# Exploring a minibinder against a Clostridium DUF4280 protein

The target is a DUF4280 domain-containing protein from Clostridium.

Target sequence: MAMTYVVDGAKIKCSKAIGESTLKKSDEWNLELHDKKMLTVADNKPDENVVPFKMCTSSKNPKVKESGNNQAPCKPVILKKWAKGKTDVYLKGELALNSECILSCMYGGIIKIIDDGQSE

Starting binder sequence: QEIEYRIRGDILTITIPAKKETIEVPIRFDEKTGVLYVEAPKKNADVVLKAAAQMQEEKRPPVRVKINQ

Computed backbone of the complex, before any changes:
Amino acid sequence: MAMTYVVDGAKIKCSKAIGESTLKKSDEWNLELHDKKMLTVADNKPDENVVPFKMCTSSKNPKVKESGNNQAPCKPVILKKWAKGKTDVYLKGELALNSECILSCMYGGIIKIIDDGQSE
Amino acid sequence: QEIEYRIRGDILTITIPAKKETIEVPIRFDEKTGVLYVEAPKKNADVVLKAAAQMQEEKRPPVRVKINQ
């Protein structure tokens, strides 16, 4: 059981996307783990925290339906915090993001952490 | 779980009252940058990060944590 904490620069994959993407931490927080800012379950904002994937292939995405080739640039729609962040470490009241957490996009994509960002 | 911490010299002491446990980890304060460095073994990662988060809420210096594998 090798749950790890997730930091700025983590790599992610979406079940409805082509390619990998990354997470970013933009907020002020002077706590670093392995020289990178820790993320929380509240760090779920498109562009600010979740760098868009290259292409979305979800049939629930209207731009994919309009494309004629079943894919369109990723523009995630995220309304909920990361789930499964069950540690008791809190950063300004928000649960620290861990490698087992998942994030849901309204277009049906499930975003998972594939690298916690602590290496390099 | 609640923790308490104390810094004396180069030692961070973390007390976990509910378990009646005390953990000591080495620290280093870099006077040039104003940064507090903490290294801890993996088994203590959670309590060390809790203490570091409390330090930030209390406006103490920036904290950088390394977890040893």

Nothing here is measured in an experiment: all structures and binding effects are computational predictions.

## Step 1: L49A+E57D

What happens when two side chains in the binder's helix are shortened?

Prediction: Predicted affinity falls sharply, and the starting design remains the baseline. The binder's Leu49 originally rests against the target's Tyr5 and Met38, while Glu57 grazes target Lys92. The variant cannot be placed on the target with confidence. Alanine may leave a hydrophobic gap, though this step cannot separate the two substitutions.

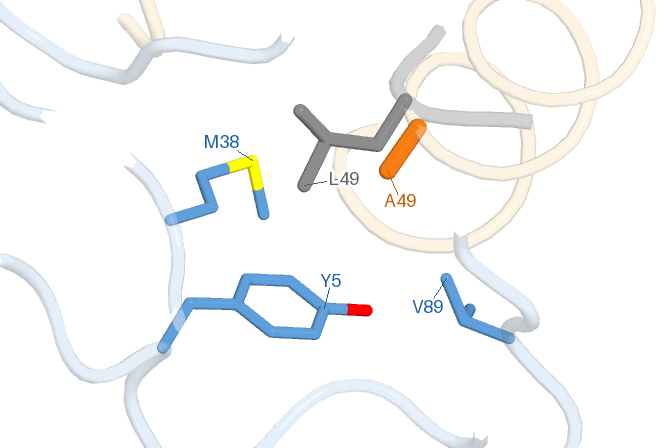
L49A beside target Tyr5, Met38 and Val89, with the old side chain in gray, the new one in orange and target residues in blue. In every panel, a dashed line is a polar contact in that particular model; a bond that most other predictions lack is treated as absent in the text.

## Step 2: P61I+P62R

How does the binder fare with isoleucine and arginine in place of two loop prolines?

Prediction: The variant outperforms the start in silico and becomes the baseline. Binder Pro61 has no stable partner, and Pro62 lies against target Asn30. Their replacements meet target Trp29, Ile61 lightly and Arg62 more fully, while binder Lys50 loses contact with target Val89. Reaching the indole ring or freeing the loop backbone could explain the gain, which belongs to the pair.

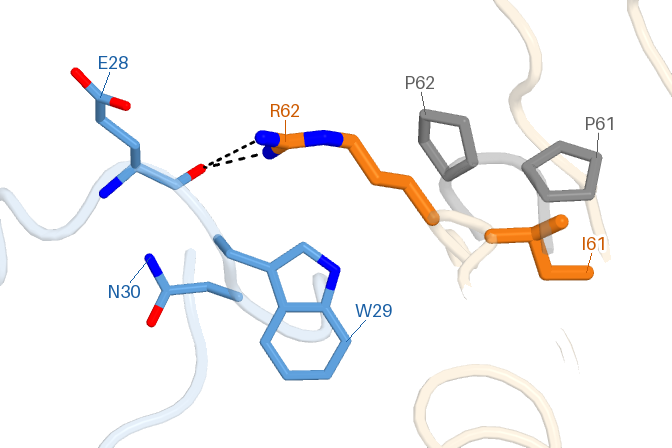
P61I+P62R with target Glu28, Trp29 and Asn30.

## Step 3: K50H+Q56D

What do a histidine and an aspartate do in the helix?

Prediction: Computed affinity falls, so the baseline stays. Binder Lys50 forms a salt bridge with target Asp88, whereas His50 only brushes Asp88 and Val89. Binder Asp56 gains a salt bridge to target Lys92 but gives up glutamine's packing against Leu31. The backbone hydrogen bond from binder Gln1 to Asp88 also disappears. The new charge pair apparently cannot cover these losses.

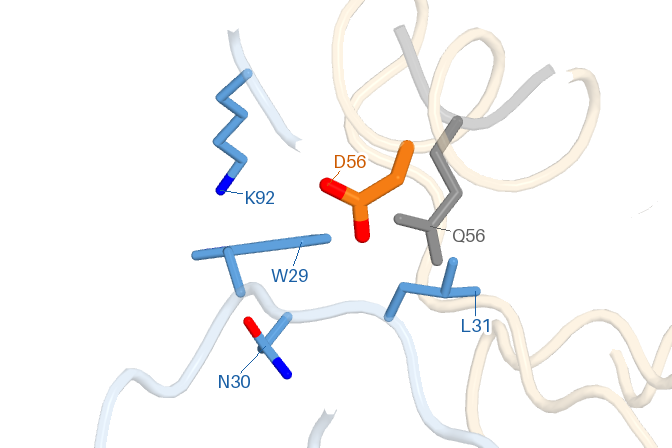
Q56D among target Trp29, Asn30, Leu31 and Lys92.

## Step 4: V25L

Does a slightly larger hydrophobic residue in the binder's third strand matter?

Prediction: Predicted affinity is essentially unchanged, and Val25 is retained. Neither valine nor leucine makes a lasting contact with the target, which fits a conservative substitution away from the interface.

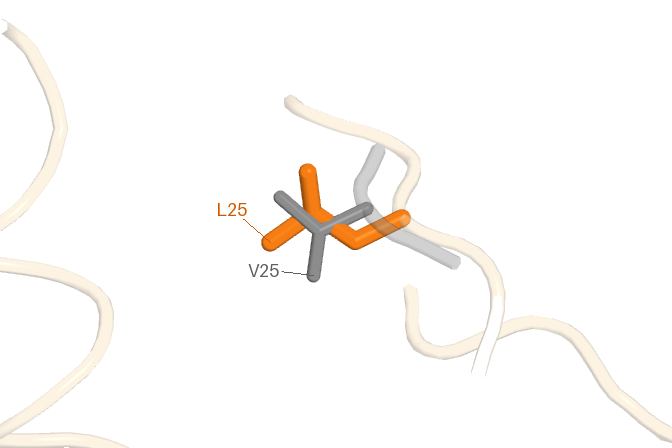
V25L, with no target residue near enough to draw.

## Step 5: R62S

What if the loop's long, charged arginine becomes a small serine?

Prediction: The two designs perform about equally in silico, and Arg62 stays. Where arginine lies against target Trp29, serine makes a hydrogen bond to it. One interaction may stand in for the other, so a positive charge seems unnecessary here.

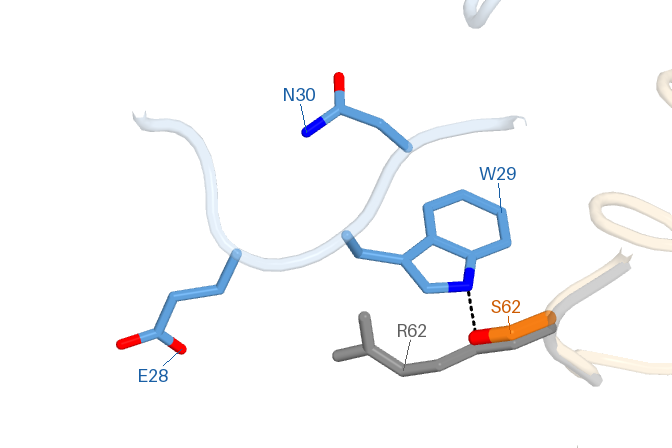
R62S near target Glu28, Trp29 and Asn30.

## Step 6: E57W

How does tryptophan compare with glutamate at helix position 57?

Prediction: It underperforms in silico and is set aside. Binder Glu57 just reaches target Lys92, while Trp57 finds no steady partner, and binder Leu49 loses its contact with target Val89. Opposite charges attract without tight packing, so glutamate may contribute more than its light touch suggests.

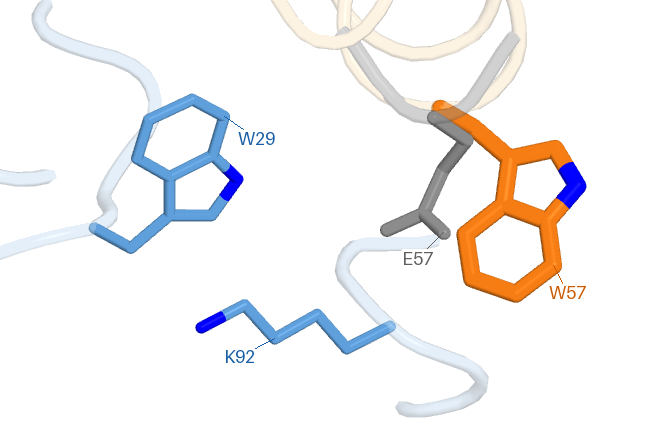
E57W alongside target Trp29 and Lys92.

## Step 7: R62M

What does a long but uncharged side chain do at loop position 62?

Prediction: Modelled affinity holds roughly level, leaving the baseline as it is. Binder Met62 leans on target Trp29 just as arginine does. Together with the serine result, this suggests that quite different side chains can serve if they engage that tryptophan.

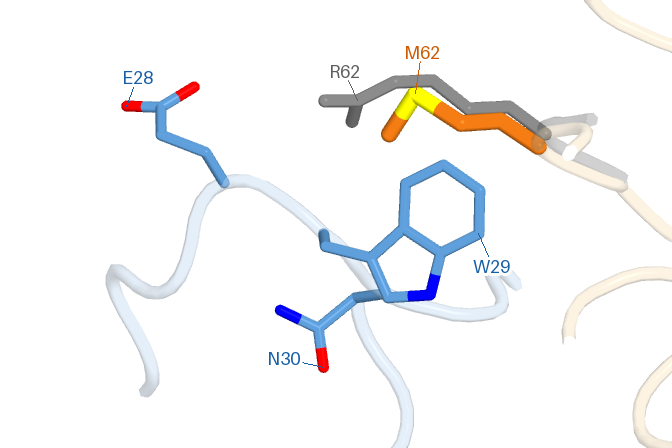
R62M with target Glu28, Trp29 and Asn30.

## Step 8: L49F

What follows when the helix's Leu49 becomes aromatic?

Prediction: Predicted affinity falls steeply, and leucine is kept. In the baseline, binder Leu49 nestles among target Tyr5, Met38 and Val89. With phenylalanine, no reliable binding arrangement emerges. Both residues are hydrophobic, so the likely problem is shape: a broad, rigid ring may not fit where leucine does.

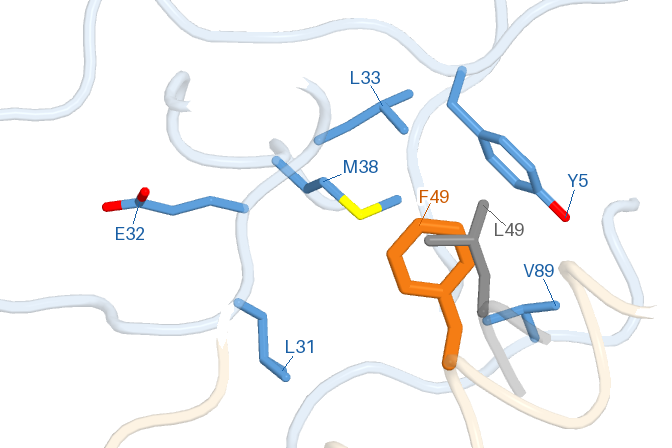
L49F surrounded by target residues including Tyr5, Leu31, Met38 and Val89.

## Step 9: V65E+I67R

How does the binder's fifth strand respond when two hydrophobic residues become charged?

Prediction: The pair underperforms the baseline in silico and is dropped. Binder Val65 makes backbone hydrogen bonds with target Glu32 and His34 and packs against Leu33, while the backbone of binder Ile67 bonds to His34. Afterward, Glu65 merely rests on His34 and Arg67 has no stable contact.

The binder also shifts, gaining contacts with target Asn30 and Lys92 but losing some with Trp29, Leu31 and Val89. Charges beside a hydrophobic patch plausibly unsettle the strand pairing, a reminder that backbone bonds can depend on side chains.

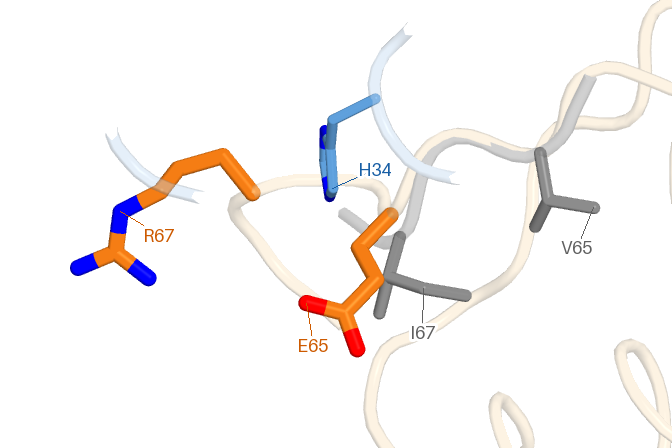
V65E+I67R near target His34, with the old binder overlaid on the new pose.

## Step 10: R64L

What is the effect of leucine at position 64 of the same strand?

Prediction: Computed affinity falls, and the substitution is not adopted. Binder Arg64 both packs against target Glu32 and forms a salt bridge with it. Leu64 touches target Glu32 and Asp35 but offers neither acid a polar partner, which probably makes it a poor match.

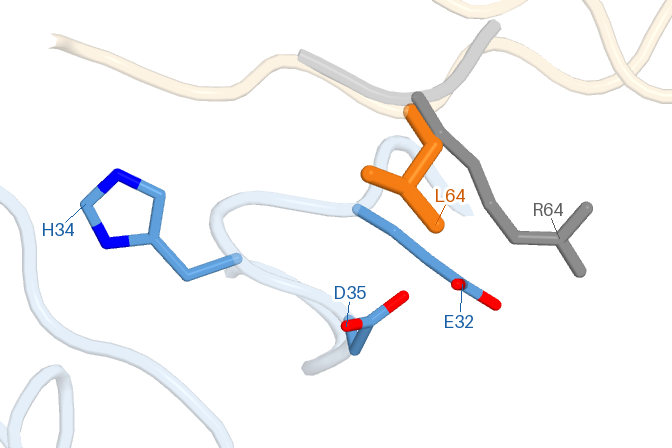
R64L facing target Glu32, His34 and Asp35.

## Step 11: E57V

What happens with a small, branched valine at helix position 57?

Prediction: This variant underperforms in silico, so Glu57 remains. Valine still grazes target Lys92, but without a complementary charge. Binder Ala52 and Gln56 lose target Leu31, Arg62 moves from target Trp29 to Asn30, and binder Val63 gains a backbone hydrogen bond with Asn30. Valine's low preference for helices may contribute to this rearrangement.

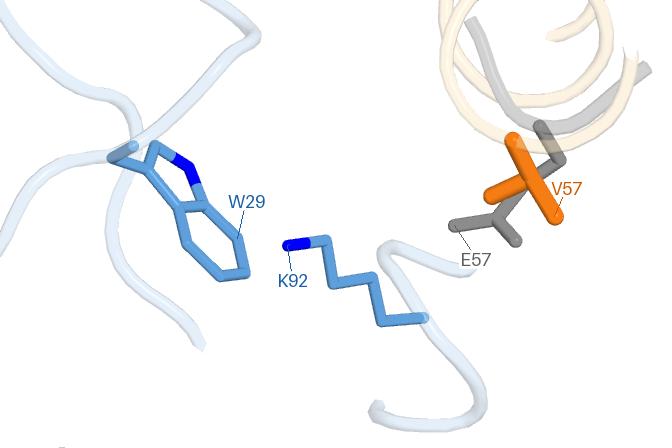
E57V next to target Trp29 and Lys92.

## Step 12: Q56D+R62E

What comes of placing acidic residues in both the helix and the loop?

Prediction: Modelled affinity falls, and neither substitution is kept. Binder position 56 trades packing on target Leu31 for a faint contact with Lys92, and position 62 lets go of target Trp29. Binder Leu49 and Lys66 also lose target Val89 and His34, respectively. Lost packing is a reasonable explanation, though each substitution's share is unknown.

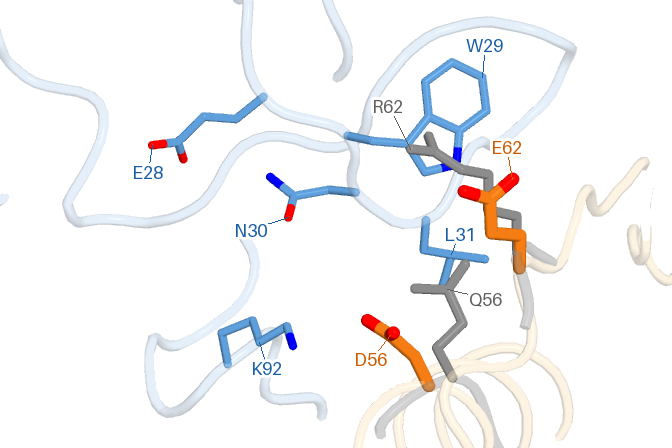
Q56D+R62E with target Glu28, Trp29, Asn30, Leu31 and Lys92.

## Step 13: I61T

Does a smaller, more polar residue at loop position 61 make a difference?

Prediction: Predicted affinity hardly moves, and Ile61 stays. Isoleucine only skims target Trp29, and threonine has no persistent contact, so that light touch seems to be worth little.

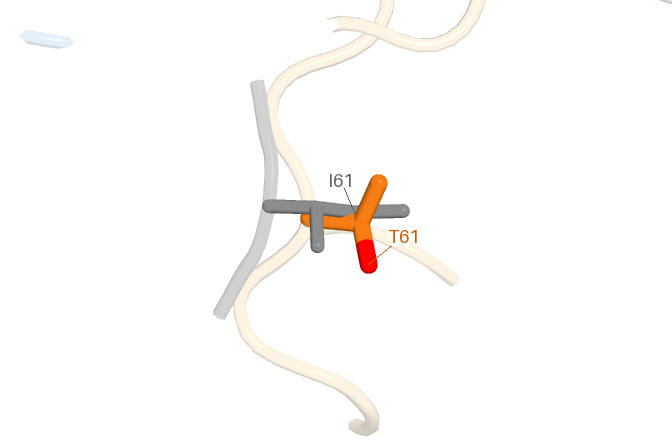
I61T, with no target residue within drawing range.

## Step 14: E57I

How does isoleucine behave at helix position 57?

Prediction: It underperforms the baseline in silico and is discarded. The contacts mirror those with valine: target Lys92 is still just within reach, binder Ala52 and Gln56 leave target Leu31, and Arg62 leaves target Trp29. New contacts from binder Arg62 and Val63 to target Asn30 apparently do not compensate. Tryptophan, valine and isoleucine all remove a negative charge, a possible common cause.

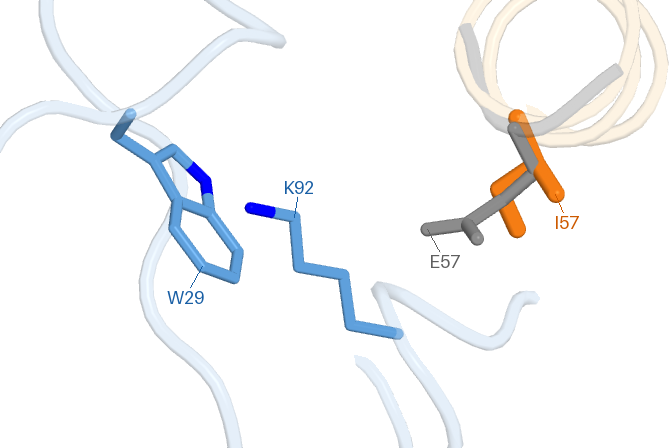
E57I beside target Trp29 and Lys92.

## Step 15: K66G

What if Lys66, in the binder's fifth strand, has its side chain removed?

Prediction: Expected affinity falls, so lysine is retained. Lys66 lies against target His34, which glycine scarcely reaches, although binder Ile67 gains contact with target Leu33. Besides losing packing, glycine may loosen a strand that needs to stay aligned with the target.

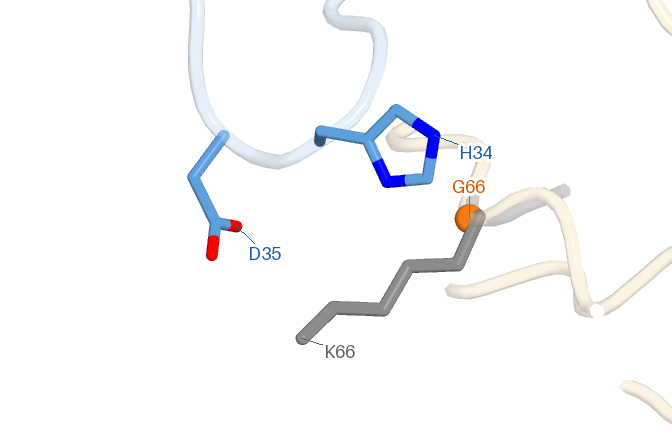
K66G near target His34 and Asp35.

## Step 16: D46L+Q56F

How do hydrophobic replacements for two polar helix residues fare?

Prediction: Together they underperform in silico, and the baseline stands. Binder Asp46 packs against target Tyr5 and hydrogen-bonds to it, whereas Leu46 only brushes Tyr5, Asp88 and Val89. Binder position 56 moves from target Leu31 to Asn30 and Lys92, and Glu57 gains a hydrogen bond to the Lys92 backbone. The losses at Tyr5, Leu31 or both may outweigh these additions.

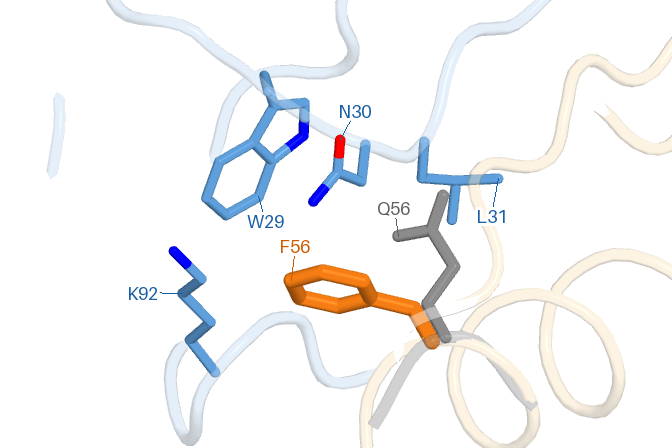
Q56F among target Trp29, Asn30, Leu31 and Lys92.

## Step 17: R64N

What does a short, neutral amide do at strand position 64?

Prediction: Predicted affinity rises sharply, and this variant becomes the baseline. Binder Asn64 gives up arginine's salt bridge to target Glu32 but still packs there. It also lies against target Asp35 and hydrogen-bonds to both its side chain and its backbone, while binder Ile67 gains contact with target Leu33.

Leucine touches the same acidic residues in step 10 without benefit, so the gain probably comes from the amide's hydrogen bonds. These can be worth more than an exposed salt bridge made by a flexible side chain.

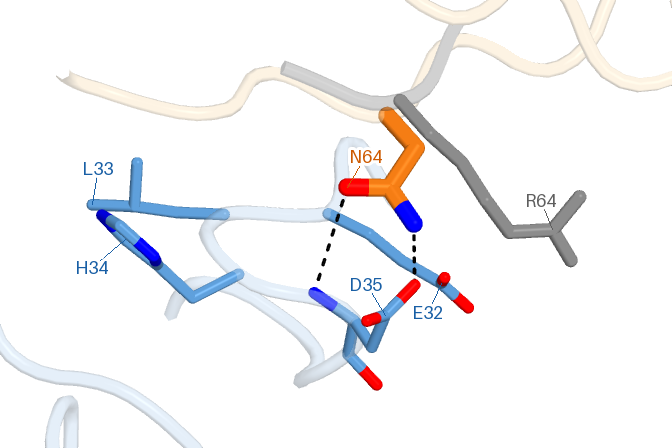
R64N with target Glu32, Leu33, His34 and Asp35.

## Step 18: E57D+N64L

What results from combining a shorter acid in the helix with leucine in the strand?

Prediction: Computed affinity falls a long way, and both substitutions are rejected. Binder Leu64 keeps the packing against target Glu32 and Asp35 but loses the hydrogen bonds. Binder Glu57 grazes target Trp29 and Lys92 in this baseline, while Asp57 reaches only Lys92. The step 10 design, with Leu64 and Glu57, already trails the previous baseline, so leucine could explain the drop without any harm from aspartate.

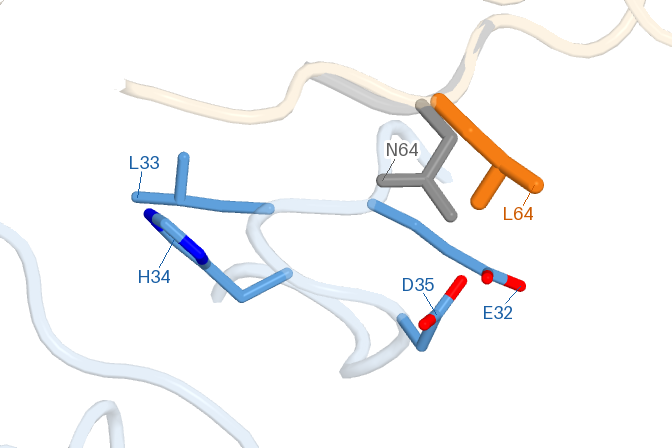
N64L facing target Glu32, Leu33, His34 and Asp35.

## Step 19: E57W

How does tryptophan at helix position 57 fare with Asn64 in place?

Prediction: It again underperforms in silico, and Glu57 is kept. Glutamate's light contacts with target Trp29 and Lys92 vanish, and tryptophan makes no steady ones of its own. This agrees with step 6 and with a possible role for the negative charge.

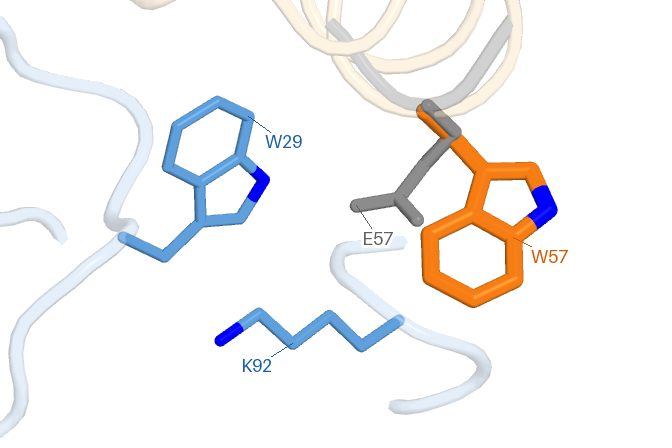
E57W shown with target Trp29 and Lys92.

## The final design: P61I+P62R+R64N

The best design is the one from step 17, which also carries the loop substitutions of step 2. It far outperforms the starting binder in silico, and its interface is predicted with confidence.

Final binder sequence: QEIEYRIRGDILTITIPAKKETIEVPIRFDEKTGVLYVEAPKKNADVVLKAAAQMQEEKRIRVNVKINQ

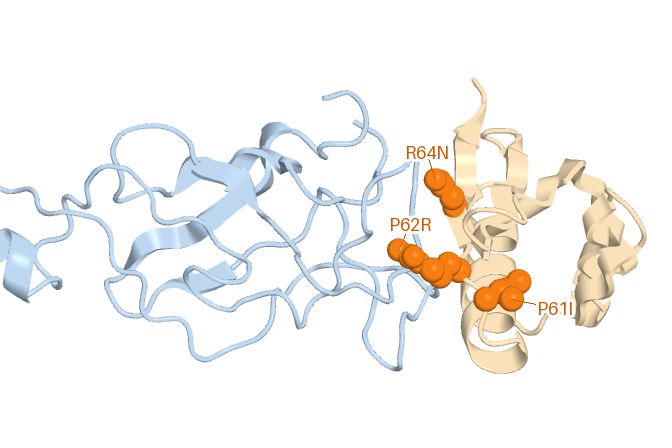
The final complex, with the target in pale blue, the binder in pale orange and the side chains of P61I+P62R+R64N as orange spheres.

## What this target wants from a binder

The predictions favor a binder strand that pairs with the backbone of target Glu32 and His34. Hydrophobic Val63, Val65 and Ile67 on that strand cover target Leu31 and Leu33. At binder position 64, asparagine is preferred to arginine or leucine, probably for its hydrogen bonds to target Asp35, and at 66 lysine is preferred to glycine.

In the binder's helix, they favor leucine at 49, fitted against target Tyr5, Met38 and Val89, and glutamate at 57, near target Lys92. The best model also pairs binder Asp46 with target Tyr5, Lys50 with Asp88, and Ala52 and Gln56 with Leu31, although none of these is tested alone. The binder's loop is more tolerant: arginine, methionine and serine at 62 all engage target Trp29 with similar predicted affinity.

The predictions argue against phenylalanine at 49 and hydrophobic replacements at 57 or 64. On the weaker evidence of paired substitutions, they also discourage shrinking Leu49, putting charges at 65 and 67, and trading contact with target Leu31 for contact with Asn30 or Lys92.